# A nanobody on retinaldehyde-binding protein 1: reading the interface one replacement at a time

## The starting design and how it sits

The target is retinaldehyde-binding protein 1 from *Orchesella cincta*, possibly just one domain of it. The binder is a nanobody, and both chains are numbered sequentially from their first residue, so antibody numbering schemes don't apply.

Target sequence: MQERDGIAEIRSLLNAFPTEPIDVIGQLKKYGVVGMLKARDKLGRRILFLNAEKWDPDEISSEQMTIMGLYLLERGLRDDDMMTNGIVFIHSCSGMGLKHAKLYTLHKTLRIINICWYSYPLKVKGIYYVNVPIYLVYLYKLVKPFLTSKFKERLKLSTKDNTFETLHENLSPDLLPKCVGGILEDEEAFDWEFLETKL

Starting nanobody: QVKLEESGGGLVQAGRSLRLSCAASEHTSRFLVVGWFRQAPGKERESVAVIFGEGGSISYADSVKGRFTISRDNAKKTLYLQMNSLKPEDTAVYYCAALSYSEGSEISWGQGTQVTVSS

The predicted pose of the binder on its target:
């Protein structure tokens, strides 16, 4: 694996956390905004889930969100299952408003794509955005020229409120949290033990 | 703001090669993304080849894969596009574009260089 600028930046950001990983784990559990699901997609892939409804930008800065997400990806590098099968990403946009919109800039979006798609050795096999507000559709149009054909094929944007048909073709509602049309409470849906598994 | 200037365009016969250069006001390692775009008459601008980051991943448009190669020389602050096996449908104005790592930066575009491929 050849290290990239995105990986070096990730490592620098993670080193800015306190030396004890408990602080990051505590933050992830406290906010419940981003985490790994217990469920897997039809092909056995782990699912990284972001629930923007639980994201209050006044409590959780864009930098904190980035650090929490990067922590999960770093653990995935040491997880043989995730390295073998790849991952799926789900972004529930319910509840996003103007405060969130200001955080989804072209620069920040391309930086995350560089890290997650181009730099990390984890393969992203599906990318689902649901309840997508119109301003993210416009952002996608700006980002689109920089994306590979494969990225565009794996990206599914659902813009109509509470329309989860595309997502549910690949992940059963029985295995998903309620915010994306599933039946599970967050306690049942999220795999917080993933954060505590030794290397 | 980064300044970008393209050069190397011209008239070329189909099947031949051409190399474009993009001089930047900063080292290309300072860019989060940098690349070549083109716009043919009556069409929207499209990406041709893009590099993410310093050691970065390269993305090519399907129509140019295997024929075009993007590269850069950080010491010379220059981005290159080697265009082999040119076709008339490659005729376009070619633009260099970059987005720096600086938070809040916007995409910088060059003025463009014309490439015309004759039958």
């Amino acid at each position: 694996m050849q290290e990239r600028d995105g990986i070096a930046e990730i490592r620098s950001l993670l080193n800015a956390f306190p030396t004890e990983p408990i602080d990051v784990i505590g933050q992830l559990k406290k906010y419940g905004v981003v985490g790994m699901l217990k469920a897997r997609d039809k092909l056995g892939r782990r699912i990284l889930f972001l629930n923007a409804e639980k994201w209050d930008p006044d409590e959780i800065s864009s930098e904190q969100m980035t650090i929490m997400g990067l922590y999960l990806l770093e653990r995935g590098l040491r997880d043989d299952d995730m390295m073998t099968n790849g991952i799926v990403f789900i972004h529930s946009c319910s509840g996003m408003g103007l405060k969130h919109a200001k955080l989804y800039t072209l620069h920040k979006t391309l930086r995350i794509i560089n890290i997650c798609w181009y730099s990390y050795p984890l393969k992203v096999k599906g990318i689902y955005y649901v309840n997508v507000p119109i301003y993210l559709v416009y952002l996608y149009k700006l980002v689109k020229p920089f994306l590979t054909s494969k990225f565009k094929e794996r990206l599914k944007l659902s813009t109509k409120d509470n329309t989860f048909e595309t997502l549910h073709e690949n992940l059963s509602p029985d295995l998903l949290p309620k915010c994306v049309g599933g039946i599970l409470e967050d306690e049942e849906a999220f795999d917080w033990e993933f954060l505590e598994t030794k290397l | 703001q980064v300044k970008l200037e393209e050069s190397g365009g011209g008239l070329v016969q189909a099947g031949r090669s051409l190399r474009l250069s993009c001089a930047a006001s900063e080292h290309t390692s300072r860019f989060l993304v940098v690349g070549w775009f083109r716009q043919a008459p009556g069409k929207e601008r499209e990406s041709v080849a893009v590099i993410f980051g310093e050691g970065g991943s390269i993305s090519y448009a399907d129509s140019v894969k295997g024929r075009f190669t993007i590269s850069r020389d950080n010491a010379k602050k220059t981005l290159y596009l080697q265009m082999n096996s040119l076709k008339p449908e490659d005729t376009a104005v070619y633009y260099c574009a970059a987005l720096s790592y600086s938070e809040g930066s916007e995409i910088s575009w060059g003025q463009g260089t014309q490439v015309t491929v004759s039958s």

Everything below about structure and binding is inferred by computation; none of it has been observed in an experiment.

In the modelled pose, the nanobody sits across a helical stretch of the target, from Leu106 to Ser119, and a second patch around Pro145 and Phe146. Binder residues Val33, Phe37, Val50, Phe52 and Ile107 all pack on the target's Phe146. Leu32 in CDR1 lies along the helix, while CDR3 runs past His107, with backbone hydrogen bonds from Ser100, Tyr101 and Ser102. Ser57 in CDR2 packs on Tyr118. At the edge, framework residue Asp62 hydrogen-bonds to Ser149.

Each variant below is built on the working design, meaning the best one so far.

## Along the helix from Leu106 to Asn114

The first variant carries two replacements, Leu32 to Phe in CDR1 and Glu106 to Asp in CDR3. Leu32 packs on the target's His107, Leu110, Arg111 and Asn114; Glu106 has no steady contact. The interface with the target after this pair of replacements is plausibly more stable, by a plain margin, and both carry forward. Phe32 keeps its packing on His107, Leu110 and Arg111 but leaves Asn114. Elsewhere, the binder's Glu44 forms a salt bridge with Lys144, while the Asp62 hydrogen bond disappears. The broader aromatic ring may suit the helix, but the two replacements arrive together, so neither can be credited alone.

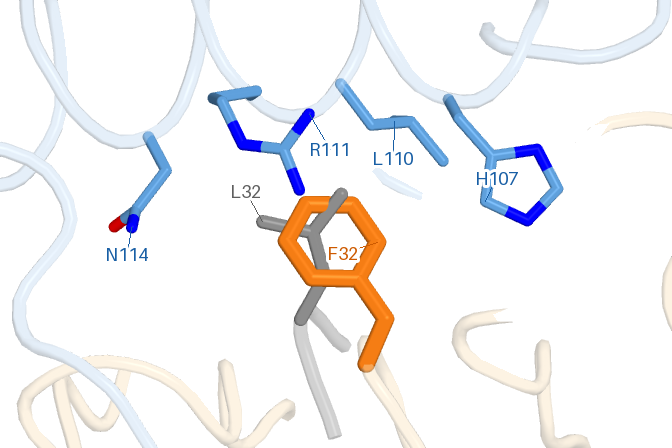
Close-up of Leu32 to Phe, old side chain gray, new one orange, with target residues His107, Leu110, Arg111 and Asn114 in blue. Only one of the repeated predictions is pictured each time, with dashes for its possible hydrogen bonds; the discussion ignores those that don't recur across predictions.

Leu99 to Val is a CDR3 replacement. In the working design, Leu99 packs on the target's Leu106 and His107. The Leu99 to Val variant is predicted to lose affinity, so Leu99 stays. The pose shifts: Val99 packs on Leu110 instead, and binder residue Glu103 no longer packs on His107. The likely reason is reach, since valine is shorter than leucine.

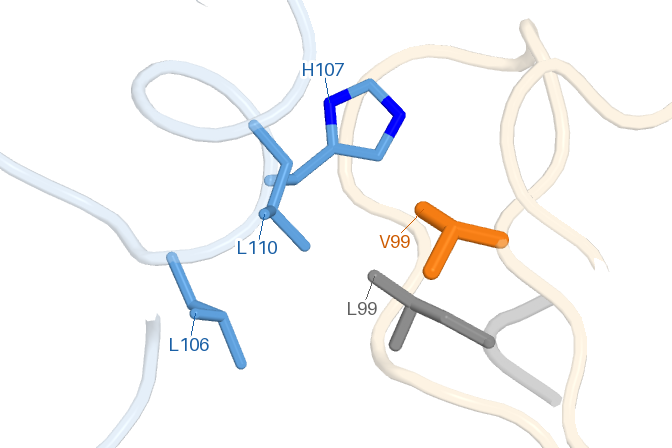
Close-up of Leu99 to Val, with target residues Leu106, His107 and Leu110.

Glu54 to Gln is in CDR2. Glu54 makes a salt bridge with the target's Arg111, though it also sits near Glu9, another negative charge. In the model, this replacement appears to impair binding to the target, and the working design keeps Glu54. Gln54 has no steady contact. Glutamine is neutral, so it escapes the repulsion from Glu9 but also gives up the charge pairing with Arg111, which probably matters more.

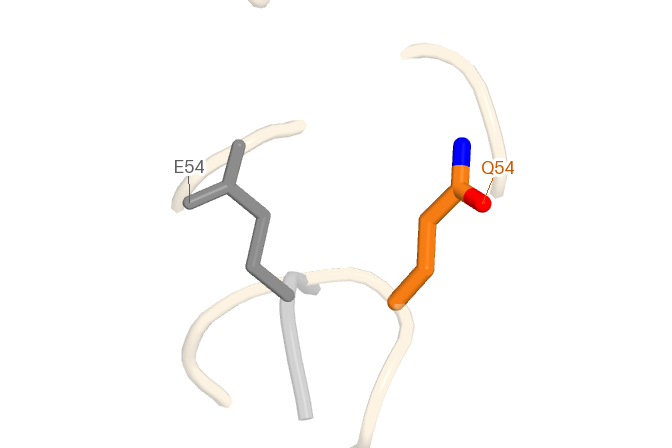
Close-up of Glu54 to Gln, with the old binder laid onto the new pose.

## Around Phe146 and Tyr118

Consider Val33 to Leu, in CDR1. Val33 packs on the target's Phe146. Relative to the working design, the predicted affinity of this binder for the target is lowered, and by a lot; Val33 remains. The model no longer settles on a pose it can trust, so there are no new contacts to interpret. Leucine is only slightly larger than valine, which hints that there is little spare room here.

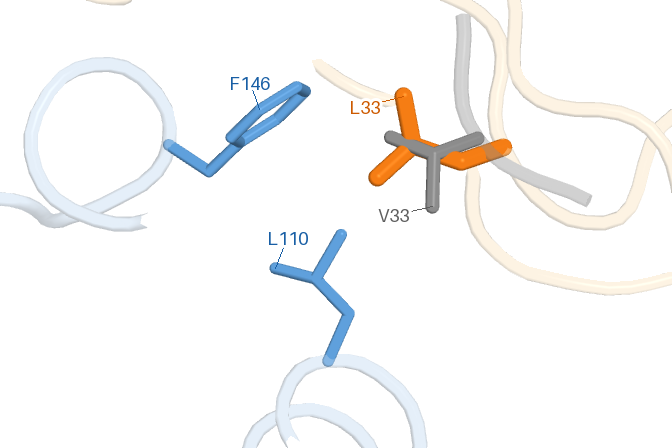
Close-up of Val33 to Leu, with target residues Leu110 and Phe146.

Ser59 to Arg is in CDR2, where Ser59 packs on the target's Tyr118. The variant is thought, on the predictions, to leave this binder better able to bind the target, and Arg59 joins the working design. Its side chain still packs on Tyr118 and now hydrogen-bonds to that residue's backbone. There is a price: Phe32 loses Leu110, Phe52 loses Tyr118, and the hydrogen bond from Ser57 to Ser119 goes. Arginine is long and polar, so it can plausibly pack and hydrogen-bond at once.

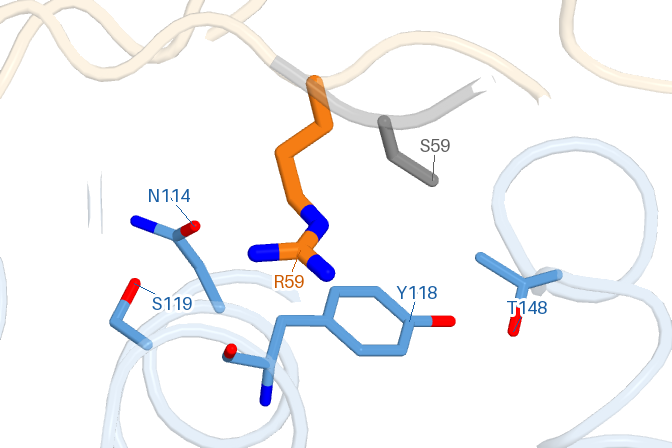
Close-up of Ser59 to Arg, with target residues Asn114, Tyr118, Ser119 and Thr148.

Val33 to Ala goes the other way in size from leucine. Val33 is still packed on Phe146 in the working design. The variant shows much poorer predicted binding, and Val33 stays again. Ala33 makes only marginal contact with Phe146. Alanine probably offers too little hydrophobic surface, so both a smaller and a larger side chain cost heavily here.

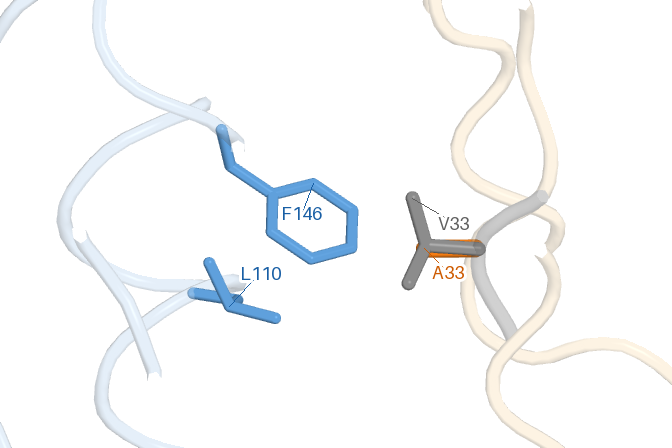
Close-up of Val33 to Ala, with target residues Leu110 and Phe146.

## CDR positions without steady contacts

Thr28 to Leu changes a CDR1 residue that has no steady contact with the target. The modelled interface after this replacement is plausibly less stable, and Thr28 is kept. Leu28 makes no steady contact either. Other residues rearrange: Phe32 regains Leu110 and Glu103 hydrogen-bonds to the target's Thr105, while Ser57 loses its hydrogen bond to Asn114. These contacts don't explain the loss.

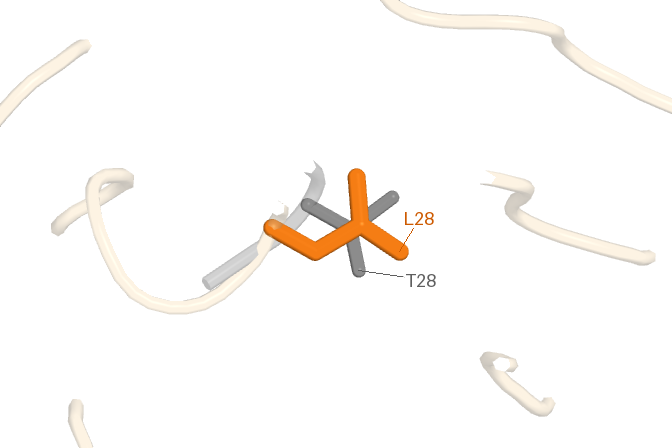
Close-up of Thr28 to Leu.

Glu103 to Asp is in CDR3, and Glu103 has no steady target contact in the current pose. The variant is predicted to keep its affinity, with no clear difference either way, so the working design is unchanged. Asp103 has no steady contact, though Arg59 gains a hydrogen bond to Asn114. Aspartate keeps the negative charge on a shorter side chain, a mild swap that fits the flat result.

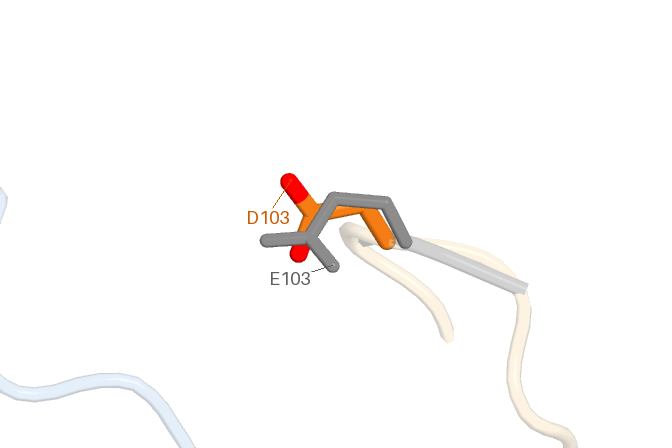
Close-up of Glu103 to Asp.

## Positions 32, 52 and 99 over the helix

This variant pairs Phe32 to Leu with Leu99 to Gly. Phe32 packs on the target's His107 and Arg111; Leu99 packs on Leu106 and His107. Together the replacements appear, in the predictions, to impair binding to the target severely, and neither is adopted. The pose becomes unreliable. Glycine has no side chain to pack with, which may contribute, but the pair doesn't show how the damage divides.

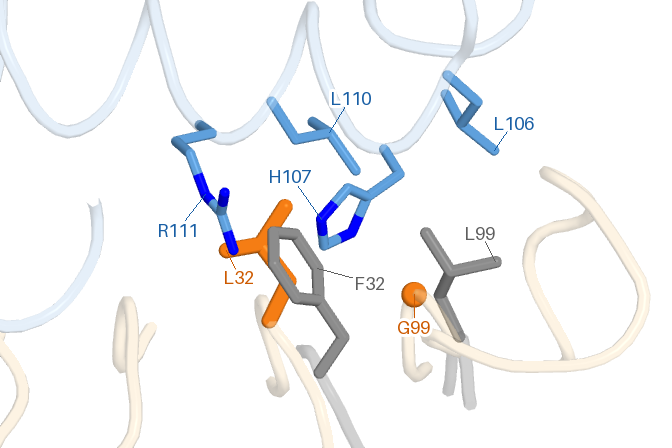
Close-up of Phe32 to Leu and Leu99 to Gly, with target residues Leu106, His107, Leu110 and Arg111.

Consider Phe32 to Tyr on its own, again starting from packing on His107 and Arg111. Relative to the working design, the predicted affinity of this binder for the target is lowered, so Phe32 stays. Tyr32 packs on Leu110 and Arg111 and hydrogen-bonds to the backbone of Arg111, but it leaves His107. The added polar hydroxyl earns a hydrogen bond that apparently doesn't repay the lost packing.

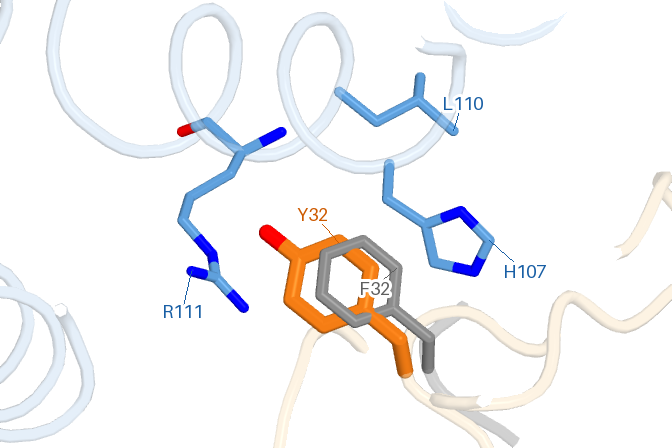
Close-up of Phe32 to Tyr, with target residues His107, Leu110 and Arg111.

Phe52 to Ile is in CDR2, where Phe52 packs on the target's Leu110 and Asn114. The variant is thought to leave this binder far less able to bind the target, as modelled, and Phe52 is retained. Ile52 touches only Asn114, and the salt bridge between Glu54 and Arg111 also goes. Isoleucine is hydrophobic but smaller and not aromatic, so it probably covers less of the helix.

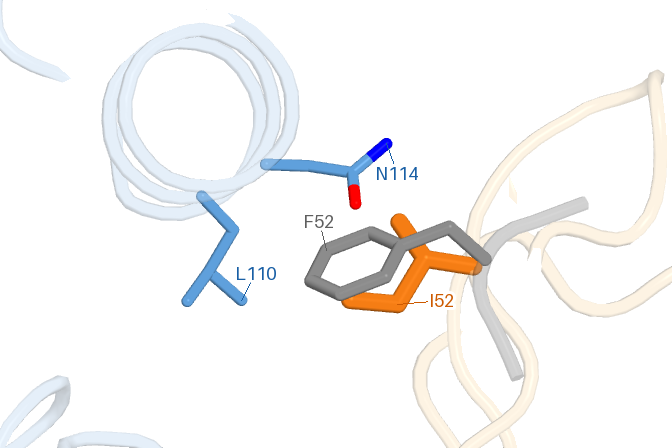
Close-up of Phe52 to Ile, with target residues Leu110 and Asn114.

Another variant combines Phe32 to Tyr with Phe52 to His. The original side chains pack as just described, Phe32 on His107 and Arg111, Phe52 on Leu110 and Asn114. This variant shows much poorer predicted binding, and the working design stands. No trustworthy pose comes out. Tyr32 alone costs less than this, so the more polar His52 may add to the loss, but it is never tested by itself.

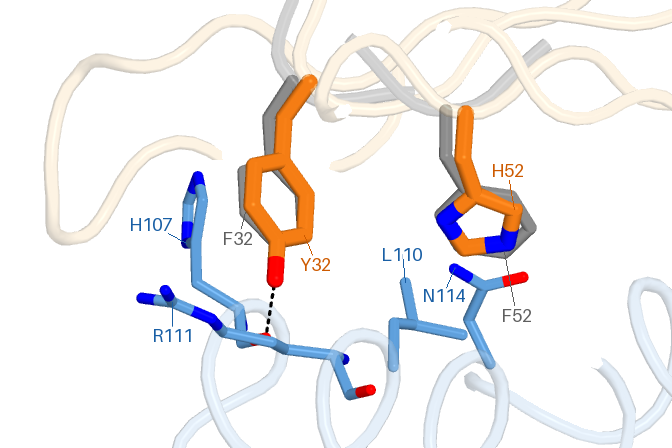
Close-up of Phe32 to Tyr and Phe52 to His, with target residues His107, Leu110, Arg111 and Asn114.

## CDR2 and CDR3 around the rim

Gly55 to Tyr sits in CDR2, where Gly55 only grazes the target's Asp5 and Glu9. The interface with the target after this replacement is plausibly about as stable as before, so Gly55 stays by default. Tyr55 does pack on Glu9. A large aromatic ring beside one charged side chain may simply gain little.

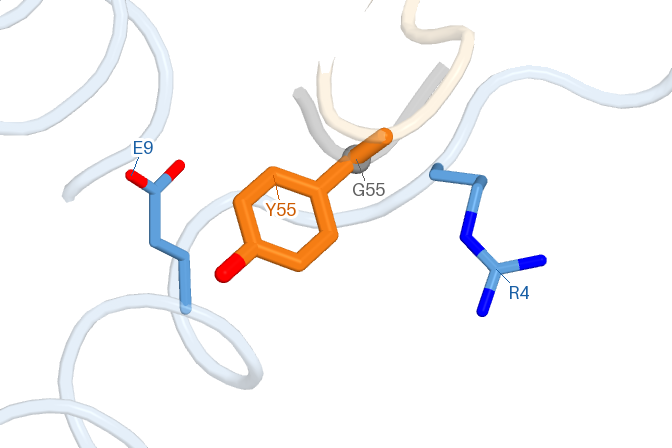
Close-up of Gly55 to Tyr, with target residues Arg4 and Glu9.

Val33 to Ala and Arg59 to Ser come together in this variant. Val33 packs on Phe146; Arg59 packs on Tyr118 and hydrogen-bonds to its backbone. The variant is predicted to lose a great deal of affinity, and both original residues stay. Ala33 still packs on Phe146 here and Ser59 on Tyr118, but the Arg59 hydrogen bond is gone. Ala33 is also very costly alone, so it could account for much of this; the share due to Ser59 is unclear.

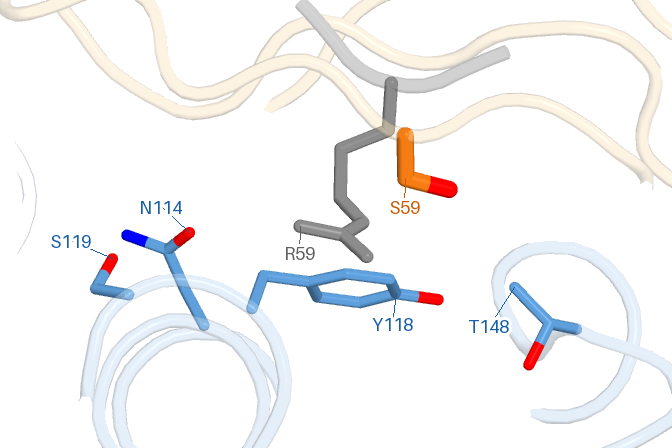
Close-up of Arg59 to Ser, with target residues Asn114, Tyr118, Ser119 and Thr148.

Ser102 to Val is in CDR3, where Ser102 has only slight contact with His107. In the model, the replacement appears to have no clear effect on binding to the target, and Ser102 remains. Val102 makes a hydrogen bond to His107 through its backbone. Since that bond doesn't use the side chain, the tolerance is plausible.

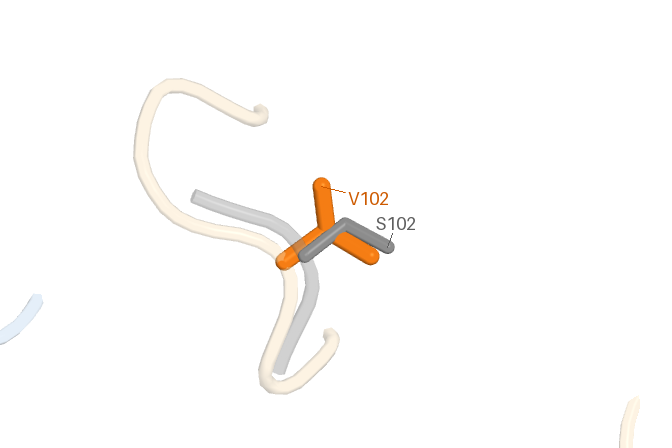
Close-up of Ser102 to Val.

Consider Glu54 to Pro, which again removes the salt bridge to Arg111 along with the nearby repulsion from Glu9. Relative to the working design, the predicted affinity of this binder for the target is greatly lowered, and Glu54 stays. Pro54 has no steady contact, and Ser57 loses its hydrogen bond to Asn114. Proline lacks the charge and also restricts the backbone, which may be why it fares worse than glutamine did.

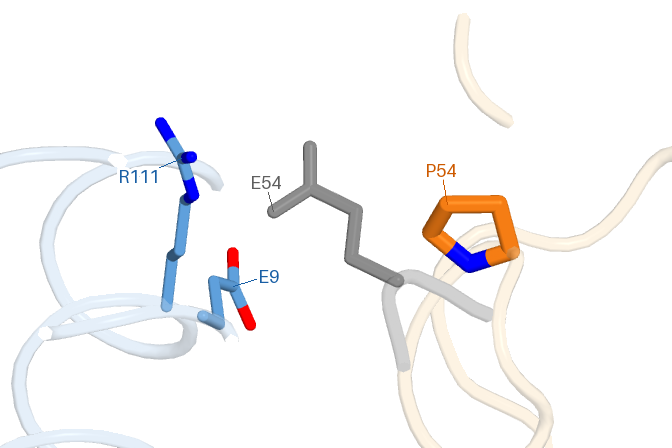
Close-up of Glu54 to Pro, with target residues Glu9 and Arg111.

Tyr101 to Lys is in CDR3, where Tyr101 makes only slight contact with His107. The variant is thought, on the predictions, to leave this binder better able to bind the target, and Lys101 enters the working design. Lys101 touches His107 just as lightly. Arg59 gains a hydrogen bond to Asn114, but nothing at position 101 itself explains the improvement.

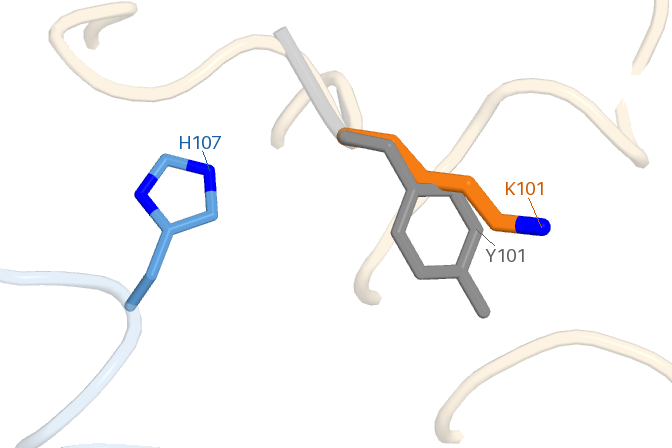
Close-up of Tyr101 to Lys, with target residue His107.

Arg59 to Ser is now made alone. Arg59 packs on Tyr118 and hydrogen-bonds to Asn114 and Ser119. The variant shows poorer predicted binding, so Arg59 stays. Ser59 keeps the Tyr118 packing but neither hydrogen bond. Phe32 regains Leu110 and Phe52 regains Tyr118, apparently without making up for them. Serine is probably too short to do arginine's job.

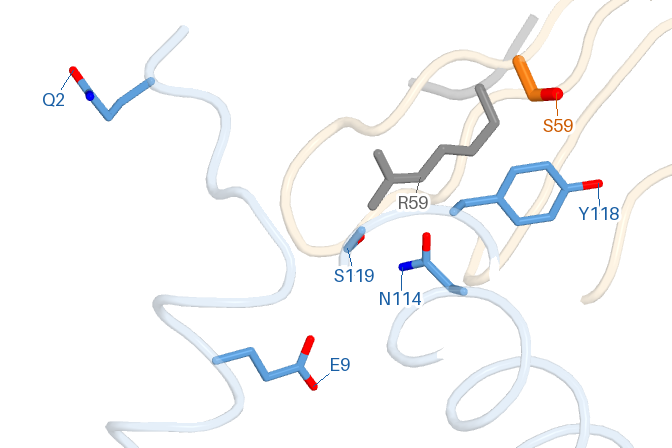
Close-up of Arg59 to Ser, with target residues Gln2, Glu9, Asn114, Tyr118 and Ser119.

## The finished design

The best design carries Phe32, Arg59, Lys101 and Asp106, and is predicted to bind far better than the starting nanobody.

Final nanobody: QVKLEESGGGLVQAGRSLRLSCAASEHTSRFFVVGWFRQAPGKERESVAVIFGEGGSIRYADSVKGRFTISRDNAKKTLYLQMNSLKPEDTAVYYCAALSKSEGSDISWGQGTQVTVSS

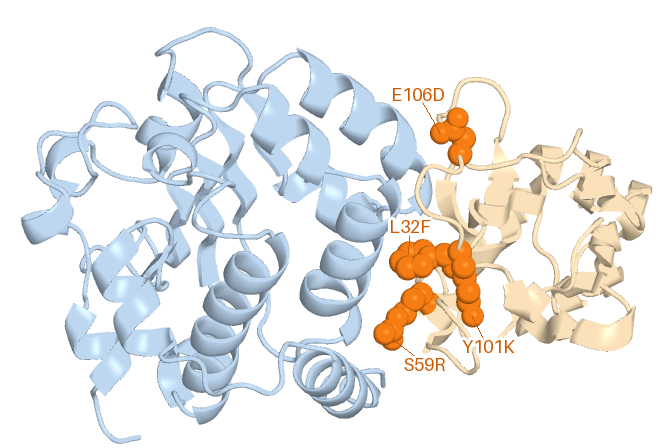
The whole final complex, target pale blue and binder pale orange, with the side chains that differ from the start as orange spheres.

## What this target wants from a binder

The predictions favor a snug hydrophobic center with well-placed polar groups around it. Facing Phe146, keep valine at 33: both leucine and alanine cost heavily. Val50, Phe37 and Ile107 share that patch, but they are untested.

Over the helix, favor phenylalanine at 32. It arrives alongside Asp106, so its own gain is unproven, but tyrosine there is worse. Keep phenylalanine at 52, where isoleucine does badly and histidine is seen only in a failing pair. Keep leucine at 99, since even valine costs something.

At the polar positions, keep glutamate at 54 to pair with Arg111; avoid glutamine, and proline even more. Use arginine at 59 to reach the area around Asn114, Tyr118 and Ser119. Lysine at 101 is favored for reasons the contacts don't show.

Positions 55, 102 and 103 each tolerate the one replacement tried there. Don't assume that a residue without contacts is free to change, though: leucine at 28 is predicted to hurt without touching the target.